# Reshaping a nanobody against a flavin oxidoreductase

The surface this nanobody covers on its target, a flavin oxidoreductase from Actinomycetota, is a patch of strands and loops edged by a helix.

Target sequence: MTISASEYRAALRRHPAGVAVITLMAPTGPVGFTATSFASVSLTPPLVSFNITDTSSSIDALREATSVVVHLLGASQLPVAQRFSRSAEERFADRSTWTIIDSGEPVLVGATTWLRAEIDRLIPAGDSTLAIAGVKQIHCDATTPGPLIYHDGGYHRAVPID

Starting nanobody: QVQLVESGGGPVEAGGSLRLSCAASGRTDDIAVMAWFRQAPGKEREFLSVLFVAVDMASIADSVKGRFTMSRDPAKITVYLQMNGLKPEDTAVYYCAAQLKERFRNPRYSENYYDWGQGTQVTVSS

Predicted structure:
């Protein structure tokens, strides 16, 4: 008995995800993509994970990368999430939307929460690759806006439960 | 192979300015980054700045941010380090370095560079 792609997608749409954008520097320039698979993995040592499909325009750059920046997007950053889901050529075209930190990775202007992480390993997982990375630098603004959430094929804000 | 030639060093009074140049030749189409380091007597090489060639953007070390800027000649592979507000502590040999695309690594660490210039002396008098 085989799970169909449509059954799989229908079930998993019920599970909400935070929206991240992952950036890295390749020798040919900046690379980045939107991810809804970001997770914490370990506190000691501090590890995170994310997936990338093997057909992604970013897979070759990630396979060669030593480090990435993970941006945890706020609800006001939906245009950023959409930009990094579209054509790779559009992602970094506007130079005012990003900068380079001293260790060489691209960072998105206006990001309130981001992690610099060094790739620990890449694990083949079906049609995708699972990255595990060690967190080496954290940036958090004092004011934390509400998260951008992906759920049921759409984007949402969080509302606190009283 | 990449050949790197620095120029523009010399003596300067405290508070003064200098502009260093580094001209690259050889396999210049294969350069991913060009960087400036300096080495004072008895100290290790210190990272100052890096230019990412593909995007024509520079990053400057915090220790010299606001005083030093890095730029490139748009017509050729020549990079500059503009140094303003010089202090006696800036006295050092200044080195240009490059990484090729095939060996692109974290640009702040001197051990990740195999192509170096000979260096140019900067001496800041009080």
């Amino acid at each position: 008995m085989t799970i169909s792609a449509s059954e799989y997608r229908a079930a998993l749409r019920r599970h909400p995800a935070g929206v991240a954008v992952i950036t890295l520097m390749a020798p040919t320039g900046p690379v980045g993509f939107t991810a809804t698979s970001f997770a914490s993995v370990s506190l000691t040592p501090p590890l995170v994970s994310f997936n990338i499909t093997d057909t992604s325009s970013s897979i070759d750059a990630l396979r060669e990368a030593t480090s990435v920046v993970v941006h945890l997007l706020g609800a006001s950053q939906l245009p950023v999430a959409q930009r990094f889901s579209r054509s790779a050529e559009e992602r970094f075209a506007d130079r005012s939307t990003w900068t380079i930190i001293d260790s060489g990775e691209p960072v998105l202007v206006g990001a309130t929460t981001w992690l610099r992480a060094e790739i620990d390993r890449l694990i083949p997982a079906g049609d995708s690759t699972l990255a595990i990375a060690g967190v080496k630098q954290i940036h958090c603004d004092a004011t934390t806006p509400g998260p951008l959430i992906y759920h049921d094929g759409g984007y949402h804000r969080a509302v606190p439960i009283d | 192979q990449v050949q790197l030639v620095e120029s523009g060093g010399g003596p300067v009074e405290a508070g003064g300015s200098l502009r260093l140049s580094c001209a690259a030749s050889g396999r210049t189409d294969d350069i991913a980054v060009m960087a400036w380091f300096r080495q004072a007597p008895g100290k290790e090489r210190e990272f100052l700045s890096v230019l990412f060639v593909a995007v024509d953007m520079a990053s400057i070390a915090d220790s010299v941010k606001g005083r030093f800027t890095m730029s490139r000649d748009p017509a050729k592979i020549t990079v500059y380090l503009q140094m303003n507000g010089l202090k006696p502590e800036d006295t050092a040999v200044y080195y240009c370095a490059a990484q090729l695309k095939e060996r692109f690594r974290n640009p702040r660490y001197s051990e990740n560079y195999y192509d170096w210039g000979q260096g140019t002396q900067v001496t800041v008098s009080s």

Numbering is sequential along each chain and follows no antibody scheme. All structures and binding effects here come from computer prediction, not laboratory testing.

The covered patch spans target residues Met25 to Pro30 and Arg95 to Gly104. Each step makes one or more swaps in the parent sequence, the best nanobody so far. Swaps are carried forward only when the step improves on that parent.

## Step 1: K101W

Should K101W be avoided?

Prediction: Yes, modelled binding drops sharply. Lys101, in the binder's CDR3, rests against target Pro27, but with tryptophan no reliable complex emerges. The large ring system may not fit beside this loop.

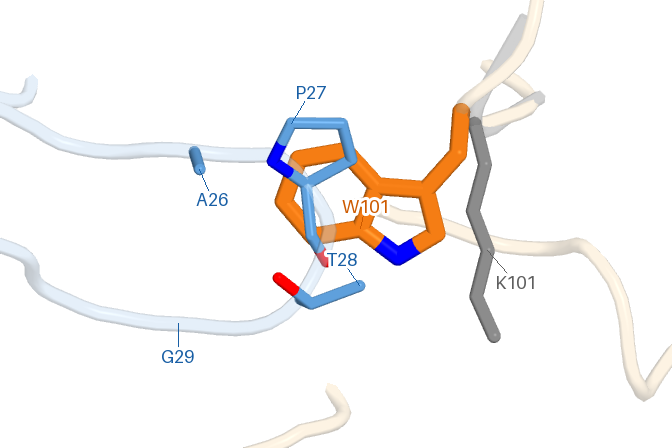
K101W laid onto the parent's pose near target Pro27 and Thr28, with the old side chain gray, the new one orange and target residues blue. The close-ups each come from a single predicted structure, whose polar contacts are dashed; the text follows the consensus of the predictions, so the two can differ.

## Step 2: D56S and P107G

Is binding increased, decreased or unchanged by D56S with P107G?

Prediction: Essentially unchanged, so the parent stays. In CDR2, Asp56 only grazes target Arg95, and serine makes no lasting contact. In CDR3, proline and glycine at 107 both just brush target Ser103. There seems to be little contact to lose.

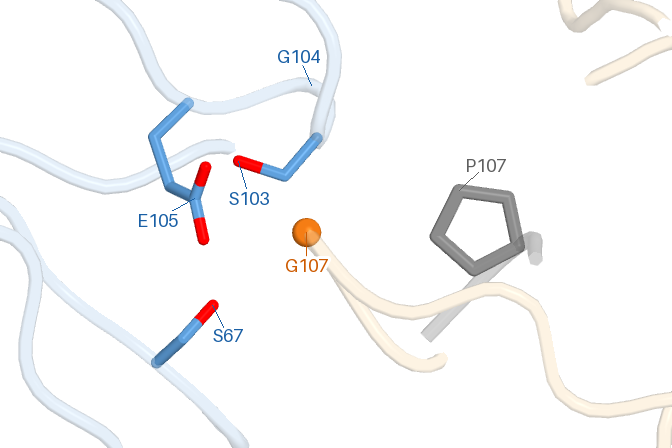
P107G near target Ser103 and Gly104, with the old binder laid onto the new pose.

## Step 3: M57V and P107R

What do M57V and P107R do to the strength of the complex?

Prediction: They weaken it greatly, and the binder's placement becomes uncertain. CDR2's Met57 lies across target Trp98 and Ile100, which a shorter valine may struggle to reach. Arginine also adds bulk and charge near target Ser103, so either swap could be responsible.

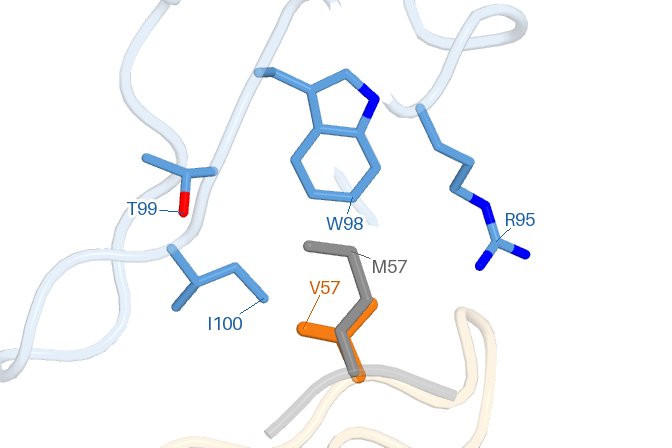
M57V beside target Trp98 and Ile100.

## Step 4: F52L and S59D

My budget covers only improved binders. Does F52L with S59D qualify?

Prediction: It doesn't; computed binding falls steeply, with no dependable pose. In the parent's CDR2, Phe52 contacts target Met25, Ile100 and Gly104, while Ser59 hydrogen-bonds to target Asp102. Leucine gives up the broad ring, and aspartate could repel Asp102. Their effects cannot be separated.

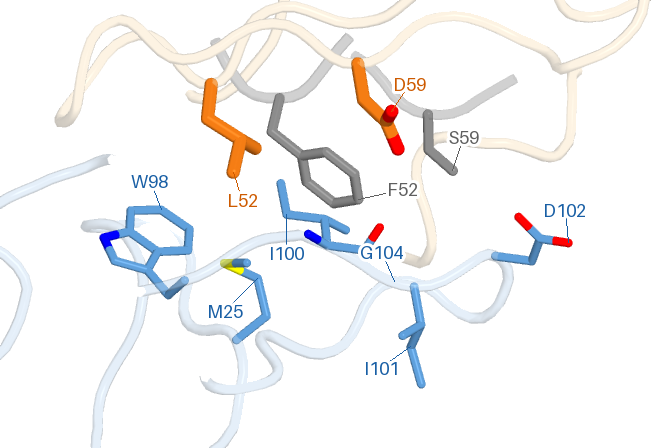
F52L and S59D near target Met25, Ile100 and Asp102.

## Step 5: N106I

Relative to the parent sequence, would N106I raise or lower binding?

Prediction: Raise it, most likely. CDR3's Asn106 hardly reaches target Ser103, whereas isoleucine settles against it, and binder Met57 gains contact with target Arg95. Closer packing plausibly explains the gain. N106I is carried forward.

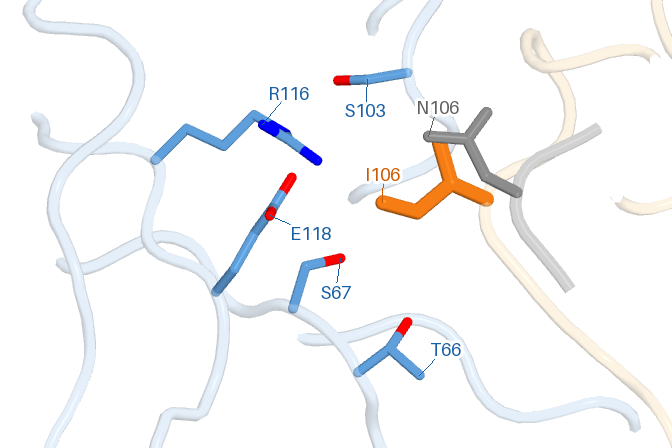
N106I near target Ser103, Arg116 and Glu118.

## Step 6: K101P, R105K and I106D

What would you expect K101P, R105K and I106D to do to binding?

Prediction: Probably strengthen it. In CDR3, Pro101 keeps the contact with target Pro27, and Lys105, like the arginine, only skims target Thr66. Asp106 trades packing on target Ser103 for a salt bridge with target Arg116, despite the like-charged Glu118 nearby.

Elsewhere, binder Met57 reaches target Thr99, binder Ser59 gains a hydrogen bond to target Asp102, and binder Pro107 shifts from target Gly104 to Ser103. The salt bridge and a loop stiffened by proline may both help. All three swaps are kept.

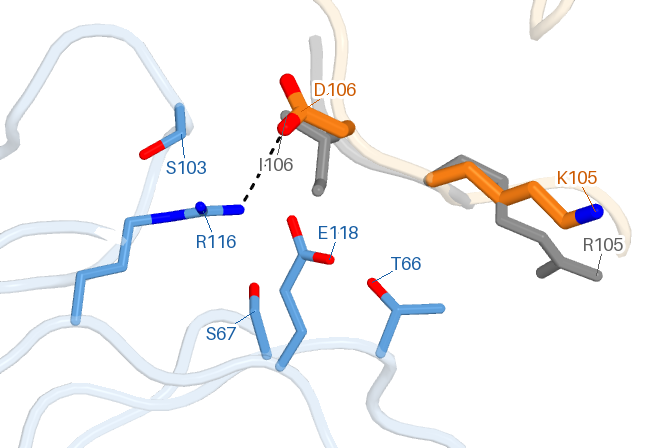
I106D and R105K near target Thr66, Arg116 and Glu118.

## Step 7: A32G, S59N and D106K

Should the combination of A32G, S59N and D106K be avoided?

Prediction: Yes, expected binding drops heavily, and no trustworthy arrangement remains. Glycine removes the CDR1 methyl group that meets target Pro27. Asparagine may disturb Ser59's hydrogen bonds to target Asp102, and lysine reverses the charge paired with target Arg116. Any of these could hurt.

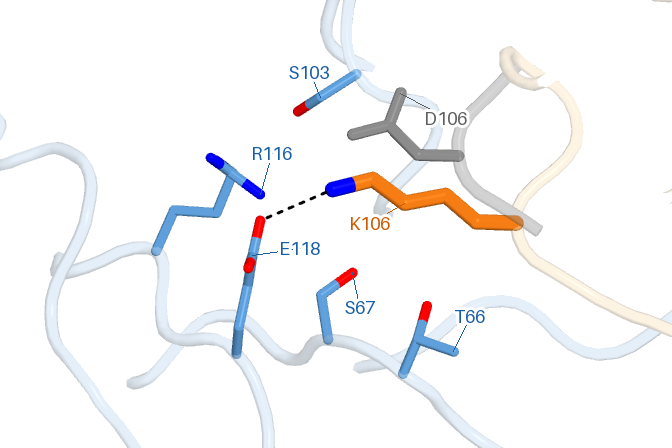
D106K near target Ser103, Arg116 and Glu118.

## Step 8: V55M

How would you classify the effect of V55M on binding?

Prediction: Strongly decreased, with no settled pose. CDR2's Val55 nestles against target Pro30 and Trp98 while its backbone hydrogen-bonds to target Arg95. Methionine is also nonpolar, so its extra length and unbranched shape are the likelier problem.

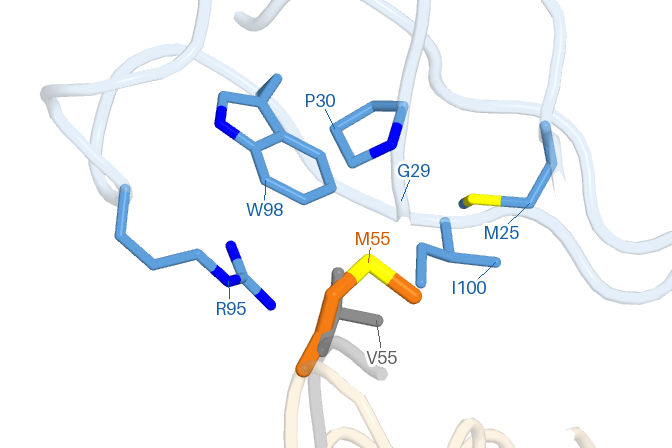
V55M among target Pro30, Arg95 and Trp98.

## Step 9: A58L, S59I and F104Y

What do A58L, S59I and F104Y do to the complex?

Prediction: They weaken it severely, leaving its geometry unresolved. Leucine enlarges CDR2's Ala58, which just grazes target Ile100. Isoleucine lacks the hydroxyl Ser59 offers target Asp102. Tyrosine adds a polar group to CDR3's Phe104, which covers target Met25, Ala26 and Pro27. No single swap can be blamed.

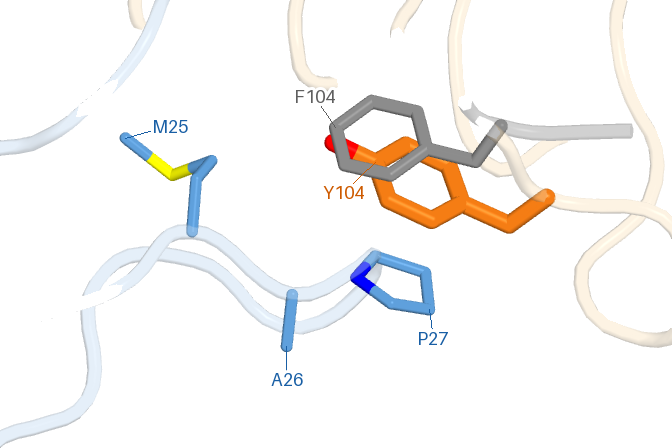
F104Y beside target Met25, Ala26 and Pro27.

## Step 10: S59N and R108E

If I can fund only gains in binding, does S59N with R108E qualify?

Prediction: No, modelled binding goes far down. Asn59 gives up serine's hydrogen bonds to target Asp102, instead touching target Ile100 and bonding to the Ile101 backbone. CDR3's Arg108 lies against target Asp102 and Ser103, but glutamate scarcely reaches them, perhaps repelled by the aspartate.

Binder Asp106 also loses its salt bridge, while binder Met57 and Pro107 leave target Thr99 and Ser103, respectively.

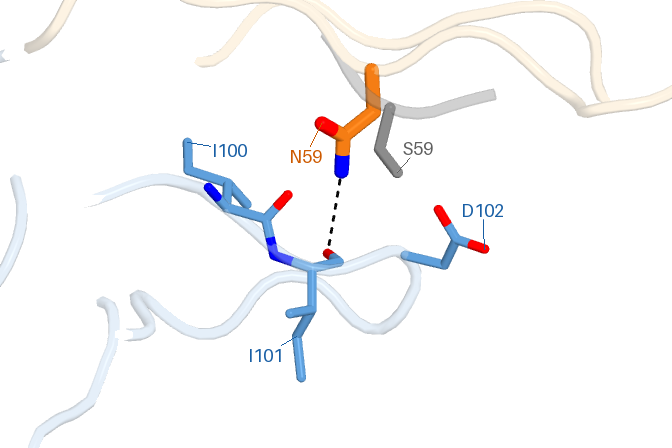
S59N beside target Ile100, Ile101 and Asp102.

## Step 11: F52Y and D106E

Would F52Y with D106E raise or lower binding against the parent sequence?

Prediction: Most likely raise it. Tyr52 keeps the ring's contacts with target Met25 and Ile100, though not Gly104. Glu106 rests on target Ser103, giving up the Arg116 salt bridge and the closeness to Glu118. Binder Arg108 gains a hydrogen bond to the backbone of target Asp102.

Binder Ser59 loses a hydrogen bond to that aspartate, and the Met57 contact with target Thr99 and Pro107 contact with target Ser103 disappear. These mixed changes do not clearly explain the gain. Both swaps are kept.

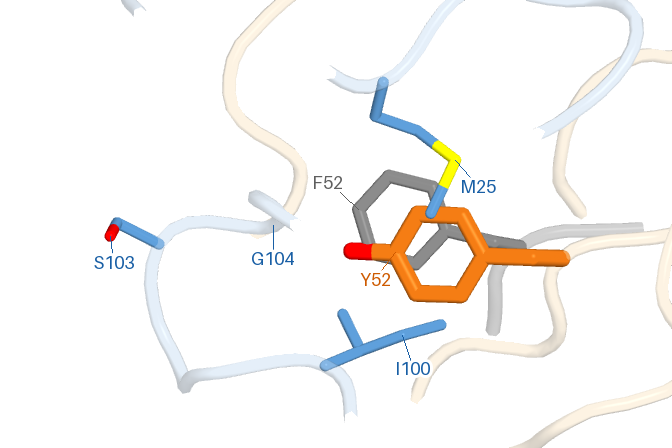
F52Y beside target Met25, Ile100 and Gly104.

## Step 12: Y52F, K105R and E106R

How would you expect Y52F, K105R and E106R to affect binding, if at all?

Prediction: Probably weaken it a great deal. Phe52 retains tyrosine's contacts with target Met25 and Ile100, and Arg105 brushes target Thr66 where lysine has no steady partner. Arg106 leaves target Ser103 and pairs with target Glu118, but sits near the positive Arg116. That repulsion is a plausible cause, though it is not isolated.

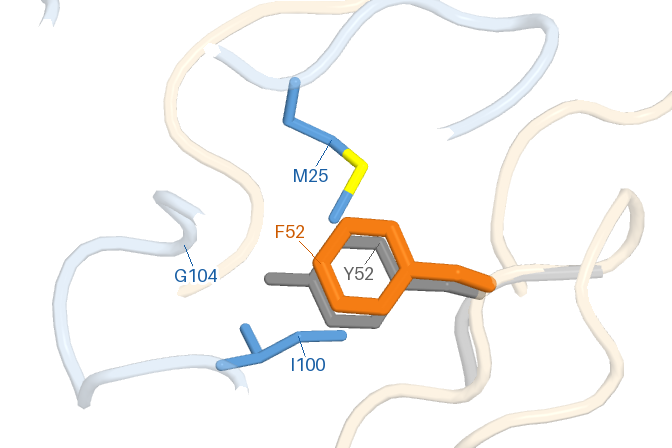
Y52F beside target Met25, Ile100 and Gly104.

## Step 13: D56Q and R108N

Is D56Q with R108N a pair to avoid?

Prediction: Yes, computed binding drops sharply. Gln56, like aspartate, only skims target Arg95. Asn108 still contacts target Asp102 and Ser103 but loses arginine's hydrogen bond to the target backbone.

Binder Val55 also loses its packing against target Pro30 and Trp98. Binder Glu106 gains a salt bridge with target Arg116, but near target Glu105 and Glu118. The losses apparently outweigh that bridge.

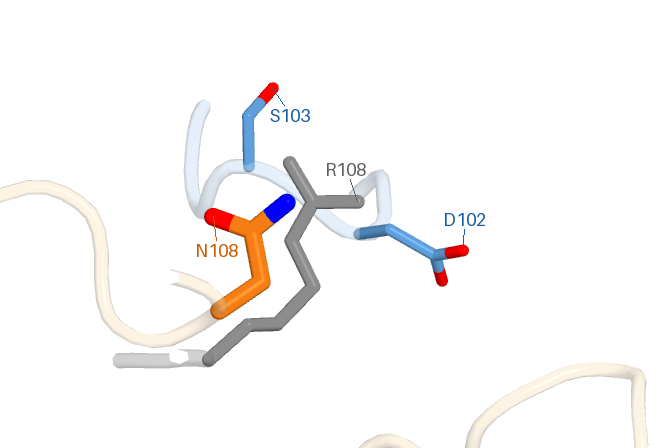
R108N beside target Asp102 and Ser103.

## Step 14: F104L

Does F104L leave binding increased, decreased or unchanged?

Prediction: Greatly decreased, and the binder finds no convincing position. Binder Phe104 spans target Met25, Ala26 and Pro27. Leucine stays hydrophobic but is smaller and not flat, which suggests that this loop needs the ring's shape.

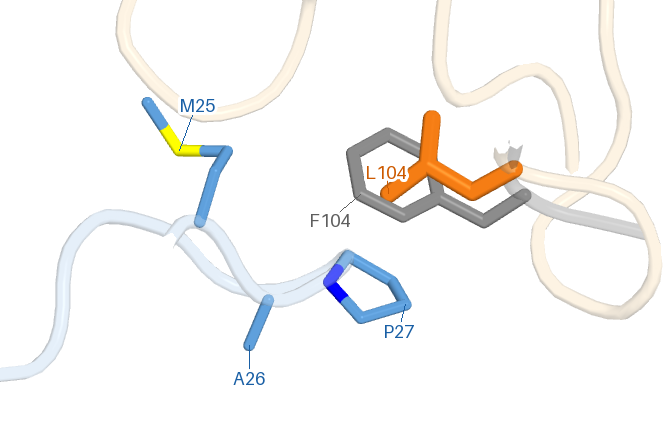
F104L beside target Met25, Ala26 and Pro27.

## Step 15: V55W and P101W

What happens to the strength of the complex with V55W and P101W?

Prediction: It falls steeply, with no credible docking. Bulky rings replace Val55, against target Pro30 and Trp98, and Pro101, against target Pro27. Crowding is plausible at both sites, in line with the single swaps V55M and K101W.

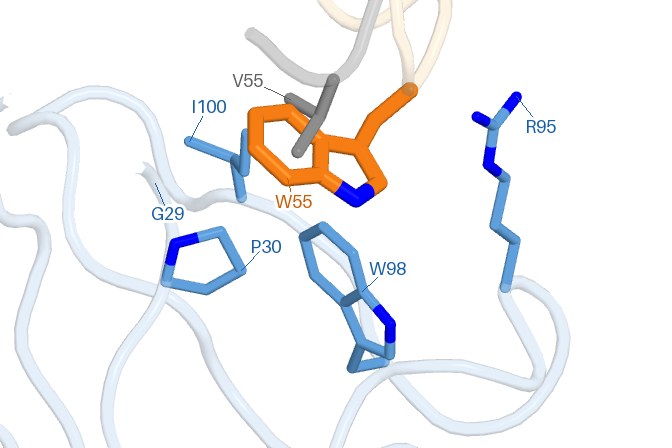
V55W near target Pro30, Arg95 and Trp98.

## Step 16: V55W and E106Y

With a budget only for better binders, does V55W with E106Y make the cut?

Prediction: It doesn't; expected binding is far lower and the pose uncertain. Tryptophan again may overfill valine's place by target Pro30 and Trp98. Tyrosine replaces the glutamate resting on target Ser103, but its own effect cannot be read from this pair.

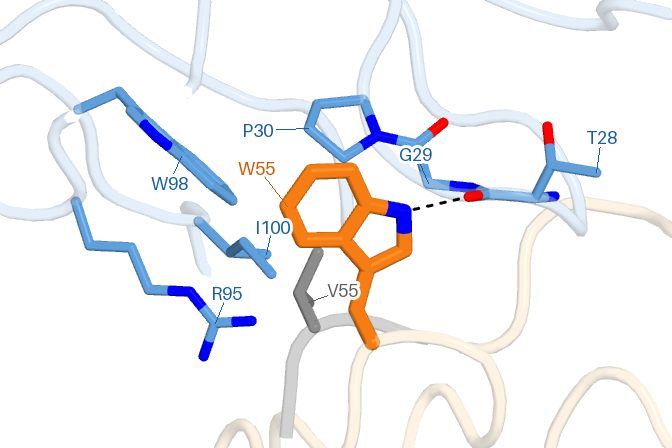
V55W near target Thr28, Pro30 and Trp98.

## Step 17: Y52E

Compared with the parent sequence, should Y52E raise or lower binding?

Prediction: Lower it, most likely by a wide margin, with no well-defined complex. Binder Tyr52 lies against target Met25 and Ile100. Glutamate removes the ring and brings a charge that these nonpolar side chains are poorly suited to accommodate.

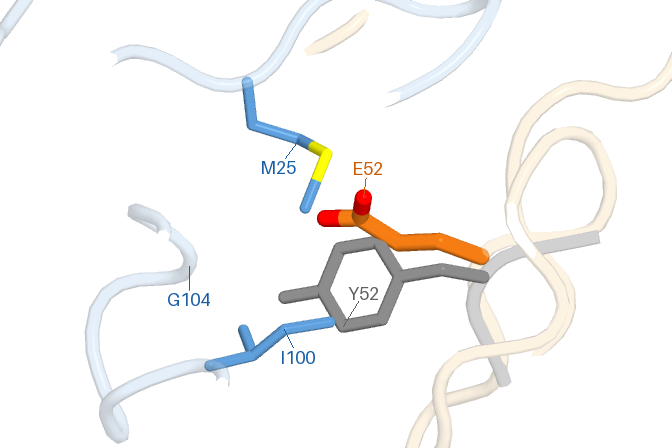
Y52E laid onto the parent's pose near target Met25, Ile100 and Gly104.

## Step 18: V33I and E106D

What effect, if any, would you expect from V33I and E106D?

Prediction: Probably stronger binding. Neither valine nor isoleucine at CDR1 position 33 makes steady target contact, and Asp106 rests on target Ser103 just as glutamate does. The contacts do not explain the improvement. Both swaps are kept.

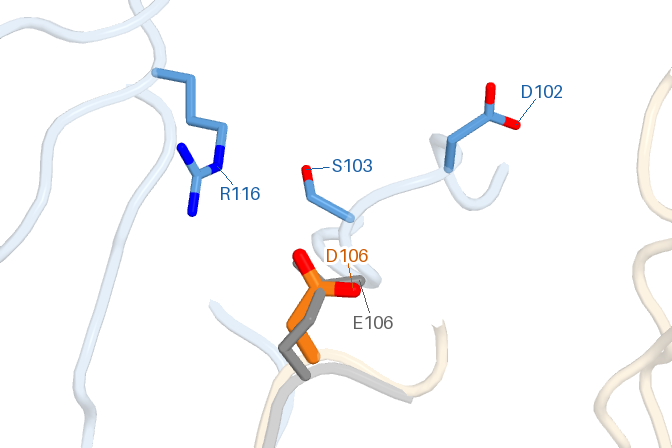
E106D near target Asp102, Ser103 and Arg116.

## The overall best design

Step 18 gives the best design, with a confidently modelled interface and predicted binding far better than at the start. Its net changes are V33I, F52Y, K101P, R105K and N106D.

Final nanobody: QVQLVESGGGPVEAGGSLRLSCAASGRTDDIAIMAWFRQAPGKEREFLSVLYVAVDMASIADSVKGRFTMSRDPAKITVYLQMNGLKPEDTAVYYCAAQLPERFKDPRYSENYYDWGQGTQVTVSS

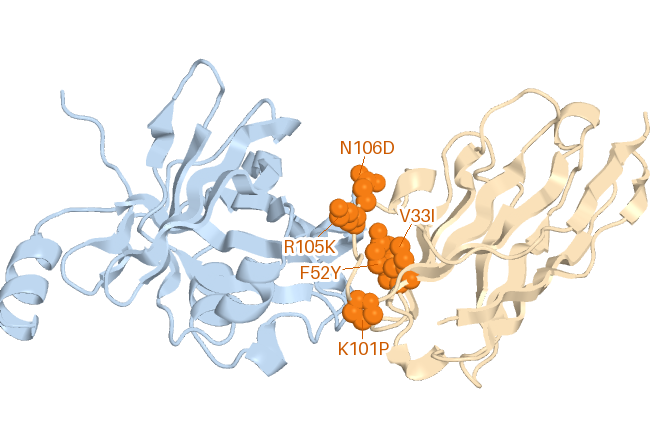
The whole final complex, with the target pale blue, the binder pale orange and side chains that differ from the start as orange spheres.

## What this target wants from a binder

The predictions favor close, mostly nonpolar packing. In CDR2, that means an aromatic ring at 52 against target Met25 and Ile100, a compact valine at 55 against target Pro30 and Trp98, and methionine at 57 across target Trp98 and Ile100. The target's Met25 to Thr28 stretch is covered by binder Ala32, Ala54, Pro101 and Phe104.

At the polar edge, they favor binder Arg108 against target Asp102 and Ser103, and an acidic residue at binder position 106, although this support comes from combined swaps. Isoleucine also helps at 106, and the final aspartate forms no salt bridge, so a snug fit by target Ser103 may matter as much as charge.

The predictions most directly disfavor a longer side chain at binder position 55, tryptophan at 101, glutamate at 52 and leucine at 104. Every variant that replaces binder Ser59 or Arg108, or puts a positive charge at 106, also fares far worse, though always alongside other swaps.